# Nanobody design against a YCII-related domain protein

The target is a YCII-related domain-containing protein from Veillonella.

Target sequence: MYTISIKLDMNRIPPEAFEAMREKHHIWYKTYFDAGKFLMFGSRPDNSGESLIIAQGTVEDLEEAVQFDAYYAEQLATYEIREYKVTLFNEAIKNYID

Starting nanobody, numbered sequentially along the chain: QVQLVESGGGLVQAGGSLRLSCAASGFSISTLVVHWYRQAPGKEREWVAAISGSGRRTHYADSVKGRFTISRDNAKNTVYLQMNSLKPEDTAVYYCNVAEWRGGTITRAYWGQGTQVTVSS

Modelled complex:
């Protein structure tokens, strides 16, 4: 089990490109979520450009997946992948889906 | 010792075709995502296309979709960009790129020296 932390450099996104890039980024994480590779996607509520993904698979598969994000392609984000062993899980997390 | 080398650029008339190659030496690209970028004079570098290590997943910028095809030959440690229906707007230096990962973060990108593509009207 892995986390992927994404930190978007909001200051480097041209205002006219913002929505188009956000849409490509959404398609990207939705694609991997629908494939079962990403198990959760969330962002900070303060619009800081920070996001967290919970993912499964190999670290190599996830490194590849990150490189297909539009923000990676435009060099607008940093990514950190960390492995976790899941010890406890509570399904109440689904009460926080907006 | 670690190098990416682009080749296959040149002068071509609008509507023509070129095939670019990105050959790696000193390391294997067989498991790495390879990207093509381009940069026209006085402009920022633009992402063009990407291919997965297996070759099963490809992505293209909207400006080249349907005209360019990225492929790979892992036995030759080489990635190709087939460019059809070329336009003057495709004139640029073309670069290939791979990422180096350490401790779960990207620590370095490797770039080739580039190959010039010039499309005349």
């Amino acid at each position: 089990m892995y986390t992927i932390s994404i930190k978007l450099d909001m200051n480097r996104i041209p205002p006219e490109a913002f929505e188009a890039m956000r849409e490509k980024h959404h398609i990207w994480y939705k694609t991997y979520f629908d494939a079962g590779k990403f198990l959760m996607f969330g962002s900070r509520p303060d619009n800081s450009g920070e996001s967290l993904i919970i993912a499964q698979g190999t670290v190599e598969d996830l490194e590849e997946a990150v490189q297909f994000d539009a923000y990676y392609a435009e060099q607008l984000a940093t990514y950190e992948i960390r492995e976790y062993k899941v010890t406890l899980f509570n399904e109440a997390i689904k009460n926080y889906i907006d | 010792q670690v190098q990416l080398v682009e080749s296959g650029g040149g002068l071509v008339q609008a509507g023509g075709s070129l095939r670019l190659s990105c050959a790696a030496s000193g390391f294997s690209i067989s498991t790495l995502v390879v990207h093509w970028y381009r940069q026209a004079p006085g402009k920022e570098r633009e992402w063009v296309a990407a291919i997965s290590g297996s070759g099963r997943r490809t992505h293209y910028a909207d400006s080249v979709k349907g005209r360019f095809t990225i492929s790979r030959d892992n036995a030759k440690n080489t990635v190709y960009l087939q460019m059809n229906s070329l336009k003057p707007e495709d004139t640029a230096v073309y670069y290939c790129n791979v990422a180096e990962w350490r401790g779960g973060t990207i620590t370095r990108a490797y770039w080739g020296q580039g190959t010039q593509v010039t499309v005349s009207s």

All structures and binding outcomes here come from computation, and none has been measured.

## CDR3 and the target's strand

Step 1. What do the binder changes R57K in CDR2 and G104Y in CDR3 do?

Prediction: They are expected to stabilize the complex greatly, and both enter the baseline, the best design so far. Y104 keeps glycine's backbone hydrogen bond to target I81 and adds a ring that rests against target E80 and R82. K57, like arginine, hydrogen-bonds to target Y32 and touches target F68. Elsewhere, binder R108 engages target Y72, and binder H35 gains a hydrogen bond to target Q67. The added strand packing is a plausible cause, though neither change is tested alone.

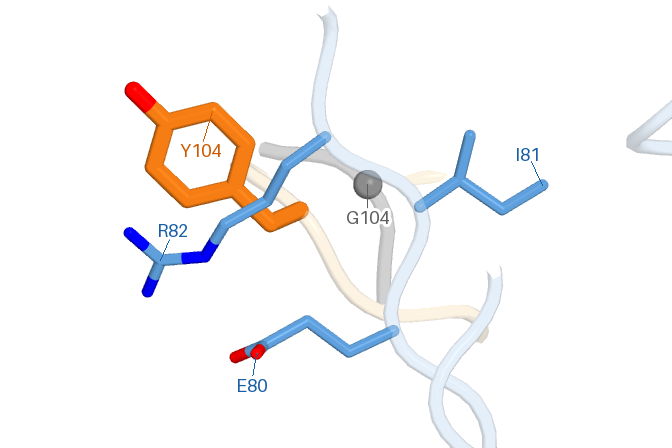
G104Y beside target E80, I81 and R82, with the old side chain gray, the new one orange and target residues blue. Here and below, any dashes link polar atoms that lie close in one sampled model; the text follows the consensus of the predictions, so the two can differ.

## Around the target's F68 helix and neighboring strand

Step 2. How does the binder respond to L32K in CDR1 and A50V in CDR2?

Prediction: It is predicted to bind better, and both changes are carried forward. Binder position 32 has no lasting contact with the target as either leucine or lysine. Position 50 lies against target F68 before and after. Valine may cover that nonpolar ring more fully, but the contacts do not reveal which change matters.

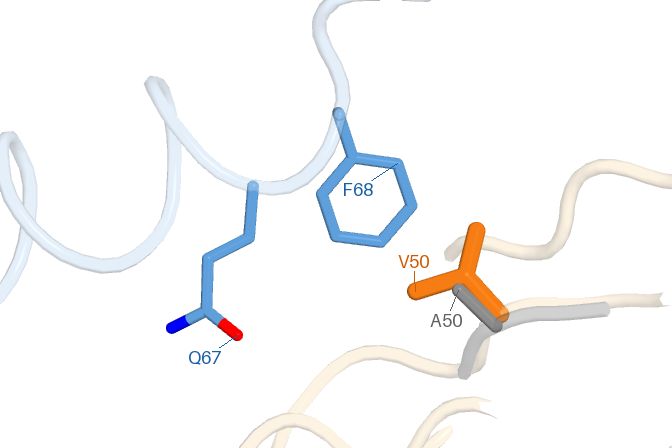
A50V with target Q67 and F68.

Step 3. What follows from V33I, G53A and A99F, one in each binder CDR?

Prediction: The combination is computed to be strongly deleterious and is dropped. In the baseline, V33 nestles against target E64, Q67 and F68, the G53 backbone hydrogen-bonds to target E64, and A99 only grazes target Q67 and Y72. The variant cannot be placed reliably on the target. Every change adds bulk, so crowding against the helix is a reasonable guess.

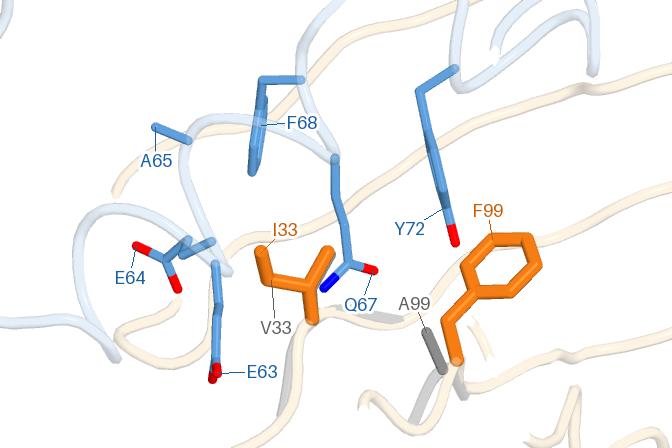
V33I and A99F, laid onto the earlier design's pose, near target E64, Q67, F68 and Y72.

Step 4. What if the binder takes V50P, Y104T and R108D?

Prediction: Modelled binding is far worse, so the baseline stays. P50 still meets target F68. T104 hydrogen-bonds to target E80 and keeps the backbone bond to target I81, but the ring's packing on target E80 and R82 is gone. In the same loop, D108 hydrogen-bonds to target Q75 while giving up arginine's hold on target Y72. The salt bridge from binder D62 to target K24 also disappears. The new polar contacts apparently do not repay these losses.

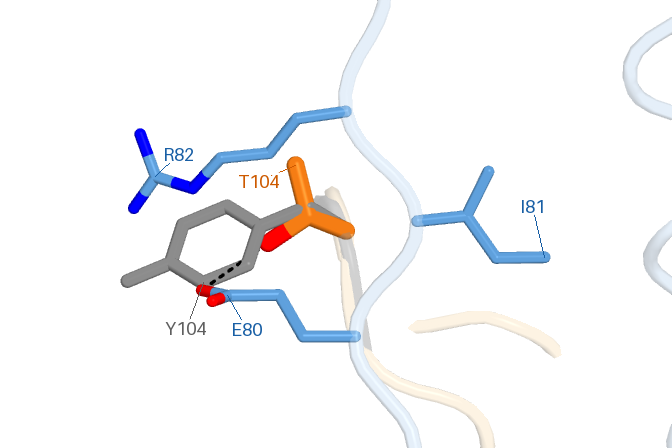
Y104T beside target E80, I81 and R82.

Step 5. How do I51K and K57I in the binder's CDR2 fare?

Prediction: They are expected to destabilize the complex severely and are not kept. Beforehand, I51 only brushes target F68, while K57 rests on it and hydrogen-bonds to target Y32. No dependable bound structure emerges afterward. Position 51 usually faces a nanobody's core, so a charge there might disturb the loop.

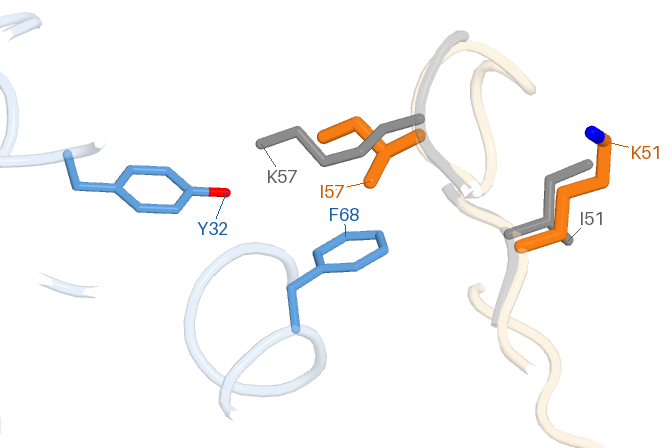
K57I and I51K with target Y32 and F68.

Step 6. What is the effect of S52T and A99L in the binder?

Prediction: The pair is predicted to be highly deleterious, leaving the baseline unchanged. S52 sits against target F68, and A99 lies at the edge of contact with target Q67 and Y72. The variant's placement is too uncertain to assign new contacts. As in step 3, a larger residue at position 99 accompanies the loss, which suggests limited room, although threonine's extra methyl could also interfere.

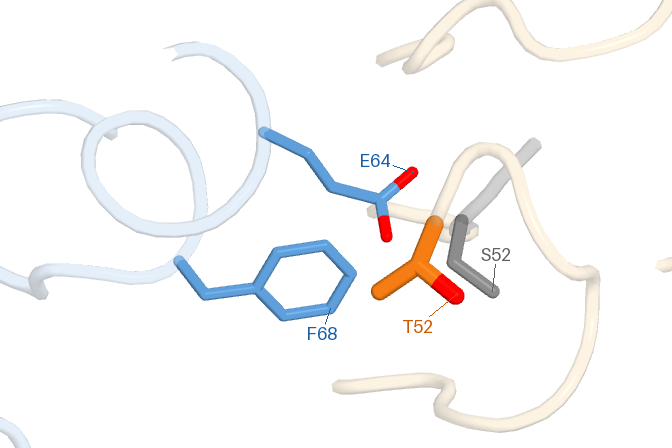
S52T, laid onto the earlier design's pose, with target E64 and F68.

Step 7. Where do the binder changes V33Q and W101H lead?

Prediction: This variant is expected to bind much worse and is set aside. Baseline V33 touches target E64, Q67 and F68, and W101 in CDR3 leans on target E63 and I81. The replacements yield no trustworthy arrangement of the complex. A long, polar glutamine may fit poorly where compact valine sits, but its effect cannot be separated from that of histidine.

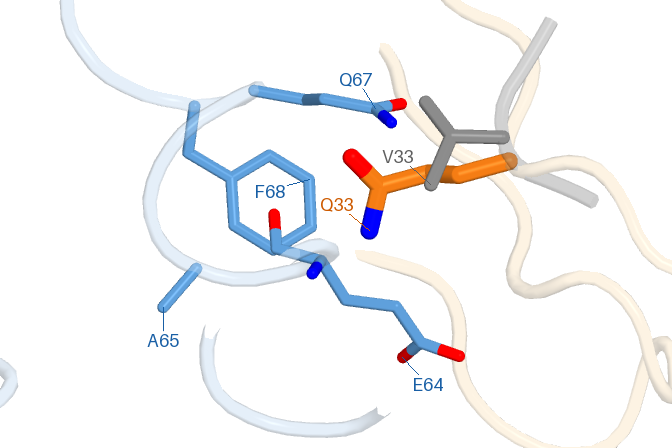
V33Q among target E64, A65, Q67 and F68.

## CDR3 between target Y72 and R82

Step 8. What happens with Y104D and I106V in the binder's CDR3?

Prediction: A large destabilization is computed, and neither change is retained. D104 forms a salt bridge with target R82 but puts its negative charge near target E80, where tyrosine offered a neutral ring. I106 lies against target Q67 and Y72, whereas the shorter valine scarcely reaches the latter. Binder R108 also loses its hydrogen bond to the target Y72 backbone. Repulsion and thinner packing may both contribute.

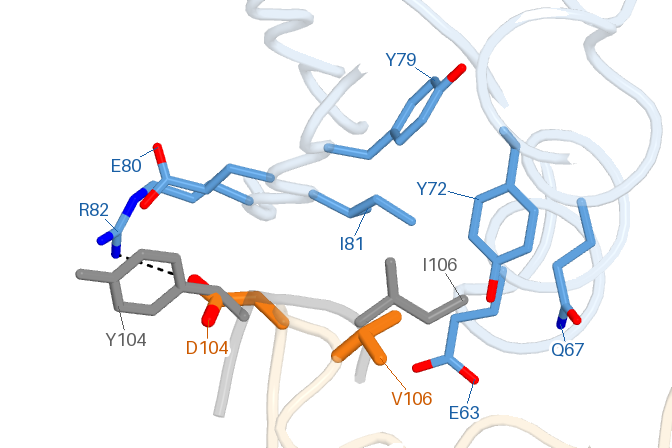
Y104D and I106V with target Q67, Y72, E80, I81 and R82.

Step 9. How does the binder behave when Y104D is paired with R108M?

Prediction: It is predicted to bind far worse, and the baseline holds. Aspartate again trades tyrosine's ring for a salt bridge to target R82 and a like charge beside target E80. M108 keeps none of arginine's contacts with target Y72 and Q75, and its side chain cannot donate a hydrogen bond. Gaining a salt bridge evidently need not improve the interface as a whole.

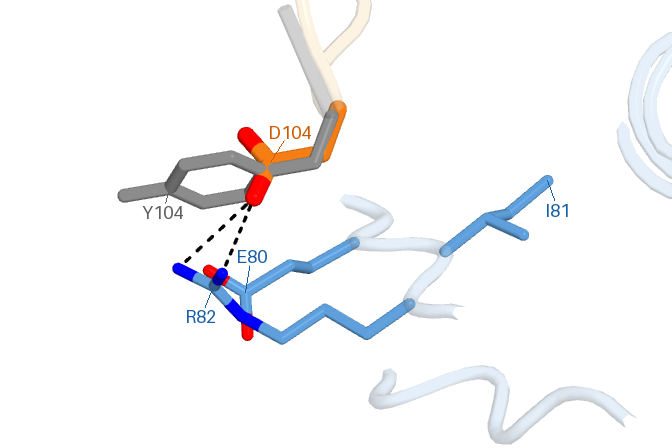
Y104D next to target E80, I81 and R82.

Step 10. What comes of T58M and I106L in the binder?

Prediction: Together they are expected to be neutral, so they are not adopted. Position 58 in CDR2 only skims target F68 with either side chain. L106 keeps isoleucine's contacts with target Q67 and Y72, reaches target E63 and adds a backbone hydrogen bond with target Y79. Binder K32 and W101 also gain polar contacts with target E63. The contacts do not explain why the outcome stays level.

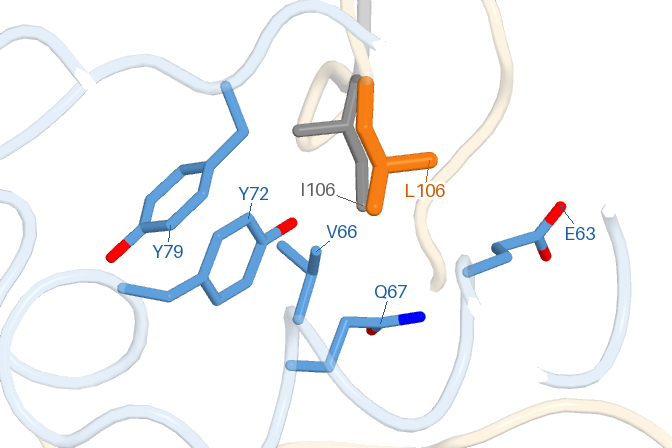
I106L with target E63, V66, Q67, Y72 and Y79.

Step 11. What do T105A and R108W do in the binder's CDR3?

Prediction: They are computed to be deleterious and are left behind. Position 105 remains marginal, close to target Y79 and now E80. W108 still covers target Y72 and Q75, but its hydrogen bond goes to the tyrosine's side chain instead of its backbone. Arginine's backbone bond may therefore matter beyond simply filling the space.

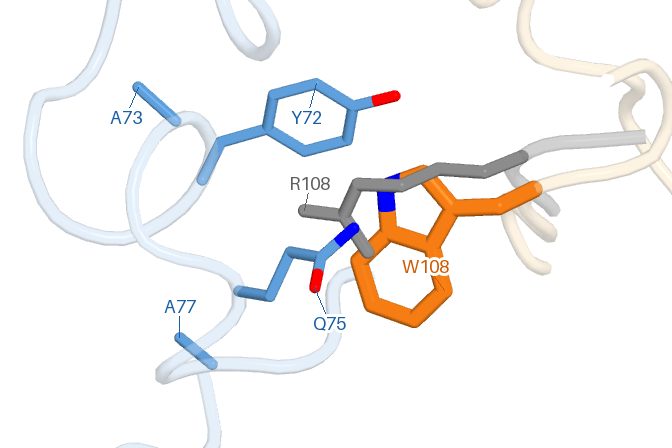
R108W near target Y72, A73, Q75 and A77.

## CDR2 and CDR3 along the helix and strand

Step 12. How do S52M and K57M in the binder affect the complex?

Prediction: They are predicted to destabilize it sharply, and the baseline stands. Both original residues touch target F68, and K57 also hydrogen-bonds to target Y32. With the methionines, no binding position can be assigned with confidence. One possible reason is that methionine is too long for the space serine occupies.

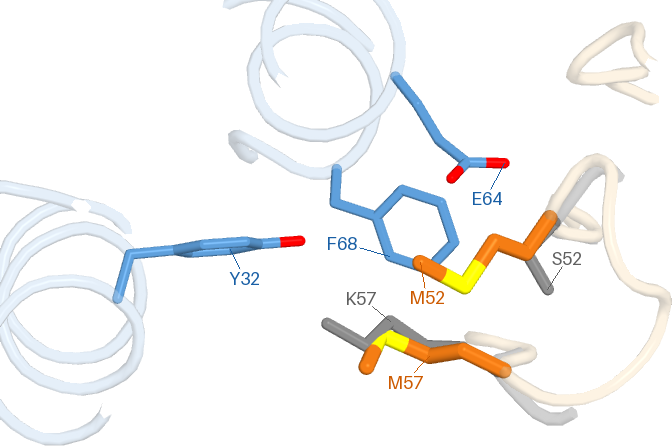
K57M and S52M with target Y32, E64 and F68.

Step 13. What if the binder carries S52D and R108K?

Prediction: Binding is expected to be worse, so both are discarded. D52 keeps serine's contact with target F68 but brings a negative charge close to target E64. K108 retains arginine's charge yet loses its steady contacts with target Y72 and Q75. Repulsion may hurt at position 52, while position 108 seems to need arginine's broad, hydrogen-bonding tip.

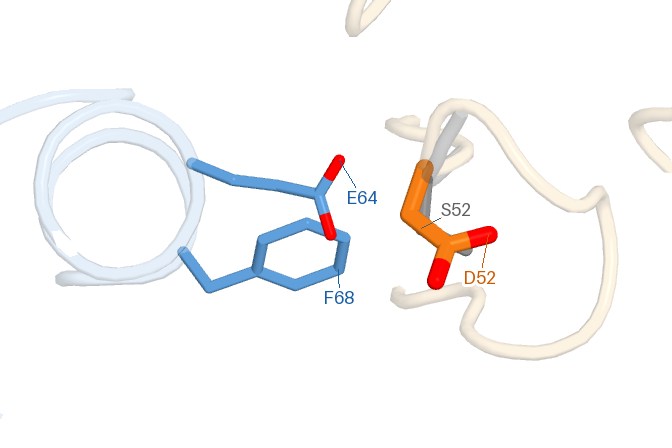
S52D beside target E64 and F68.

Step 14. How does a binder with T58I, W101F and R108S compare?

Prediction: The set is modelled as deleterious and goes no further. Position 58 stays peripheral to target F68, and F101 preserves tryptophan's packing against target E63 and I81. The short S108 hardly reaches target Y72 and Q75 and lacks arginine's backbone hydrogen bond. That is the clearest structural loss, though the other changes may share responsibility.

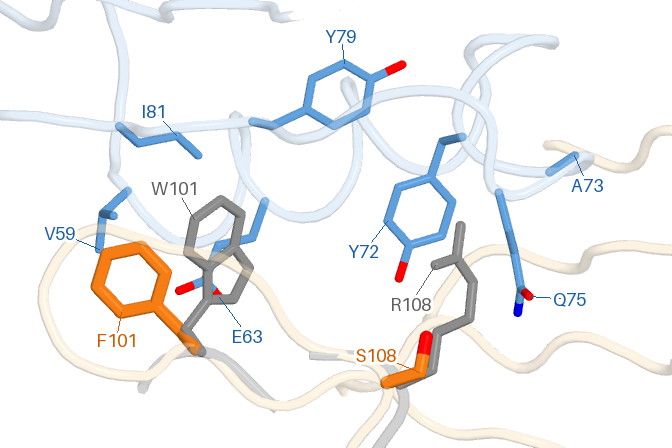
W101F and R108S with target E63, Y72, Q75 and I81.

Step 15. What results from K57Y and Y104F in the binder?

Prediction: The pair is predicted to be neutral, and the baseline is retained. Y57 stays against target F68 without lysine's hydrogen bond to target Y32. F104 reproduces tyrosine's packing on target E80 and R82 and its backbone bond to target I81. Unless opposing effects cancel, neither the hydroxyl at 104 nor the hydrogen bond from 57 appears essential.

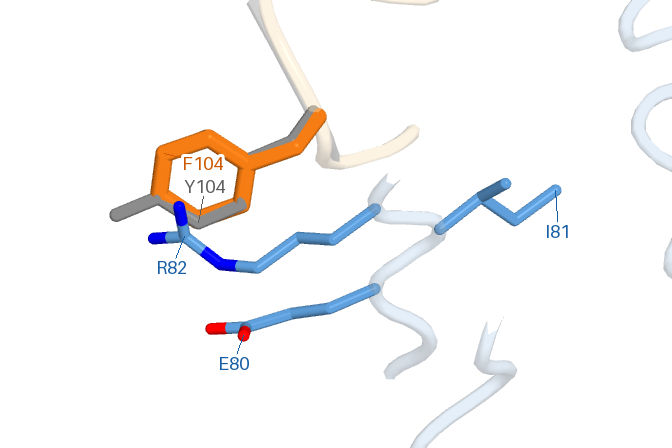
Y104F beside target E80, I81 and R82.

Step 16. What do H59E, W101R and I106L do for the binder?

Prediction: They are expected to be beneficial, and all join the baseline. E59 in CDR2 touches target F68, as histidine does. R101 exchanges tryptophan's packing for a salt bridge with target E63 and a hydrogen bond to the target I81 backbone. L106 extends isoleucine's contacts to target E63 and V66 and bonds backbone to backbone with target Y79. Because I106L is part of a neutral pair in step 10, the gain may depend on its new partners, plausibly the charge match made by R101.

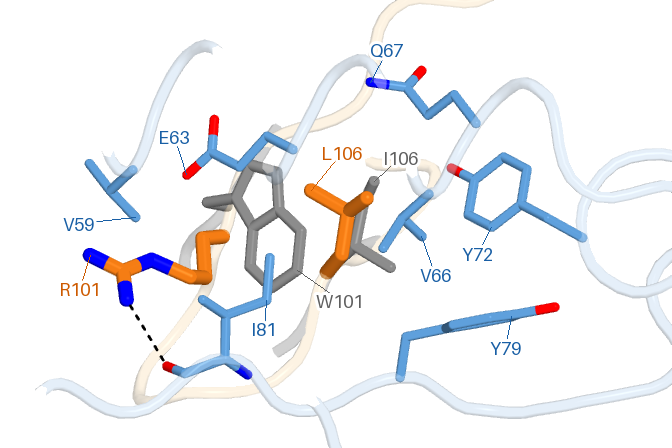
I106L and W101R with target E63, V66, Q67, Y72, Y79 and I81.

## The whole interface

The best design comes from step 16 and is predicted to bind far better than the start, with a confidently modelled interface. It carries L32K, A50V, R57K, H59E, W101R, G104Y and I106L.

Final sequence: QVQLVESGGGLVQAGGSLRLSCAASGFSISTKVVHWYRQAPGKEREWVAVISGSGRKTEYADSVKGRFTISRDNAKNTVYLQMNSLKPEDTAVYYCNVAERRGYTLTRAYWGQGTQVTVSS

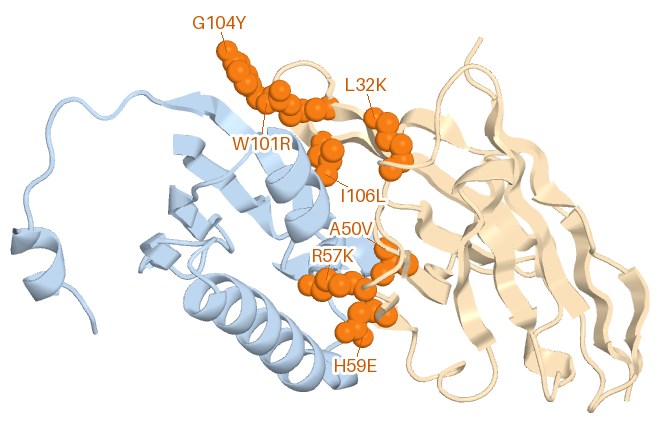
The final complex, with the target pale blue, the binder pale orange and side chains that differ from the start as orange spheres.

Since changes always come in groups, the preferences at single positions are inferences. Around target F68, the predictions favor compact binder residues: V33, V50 and S52, with G53 and A99 nearby. Binder position 57 accommodates lysine or tyrosine. Binder H35, Y37, R45, W47 and D62 also contact the target but are never varied.

In the binder's CDR3, the predictions favor an aromatic ring at 104 over target E80 and R82, leucine or isoleucine at 106 against target Q67 and Y72, arginine at 101 facing target E63, and arginine at 108 to reach the target Y72 backbone.

They disfavor designs with extra bulk at binder positions 33, 52 or 99, acidic residues at 52 or 104 beside the target's glutamates, or any of the tested replacements for binder R108.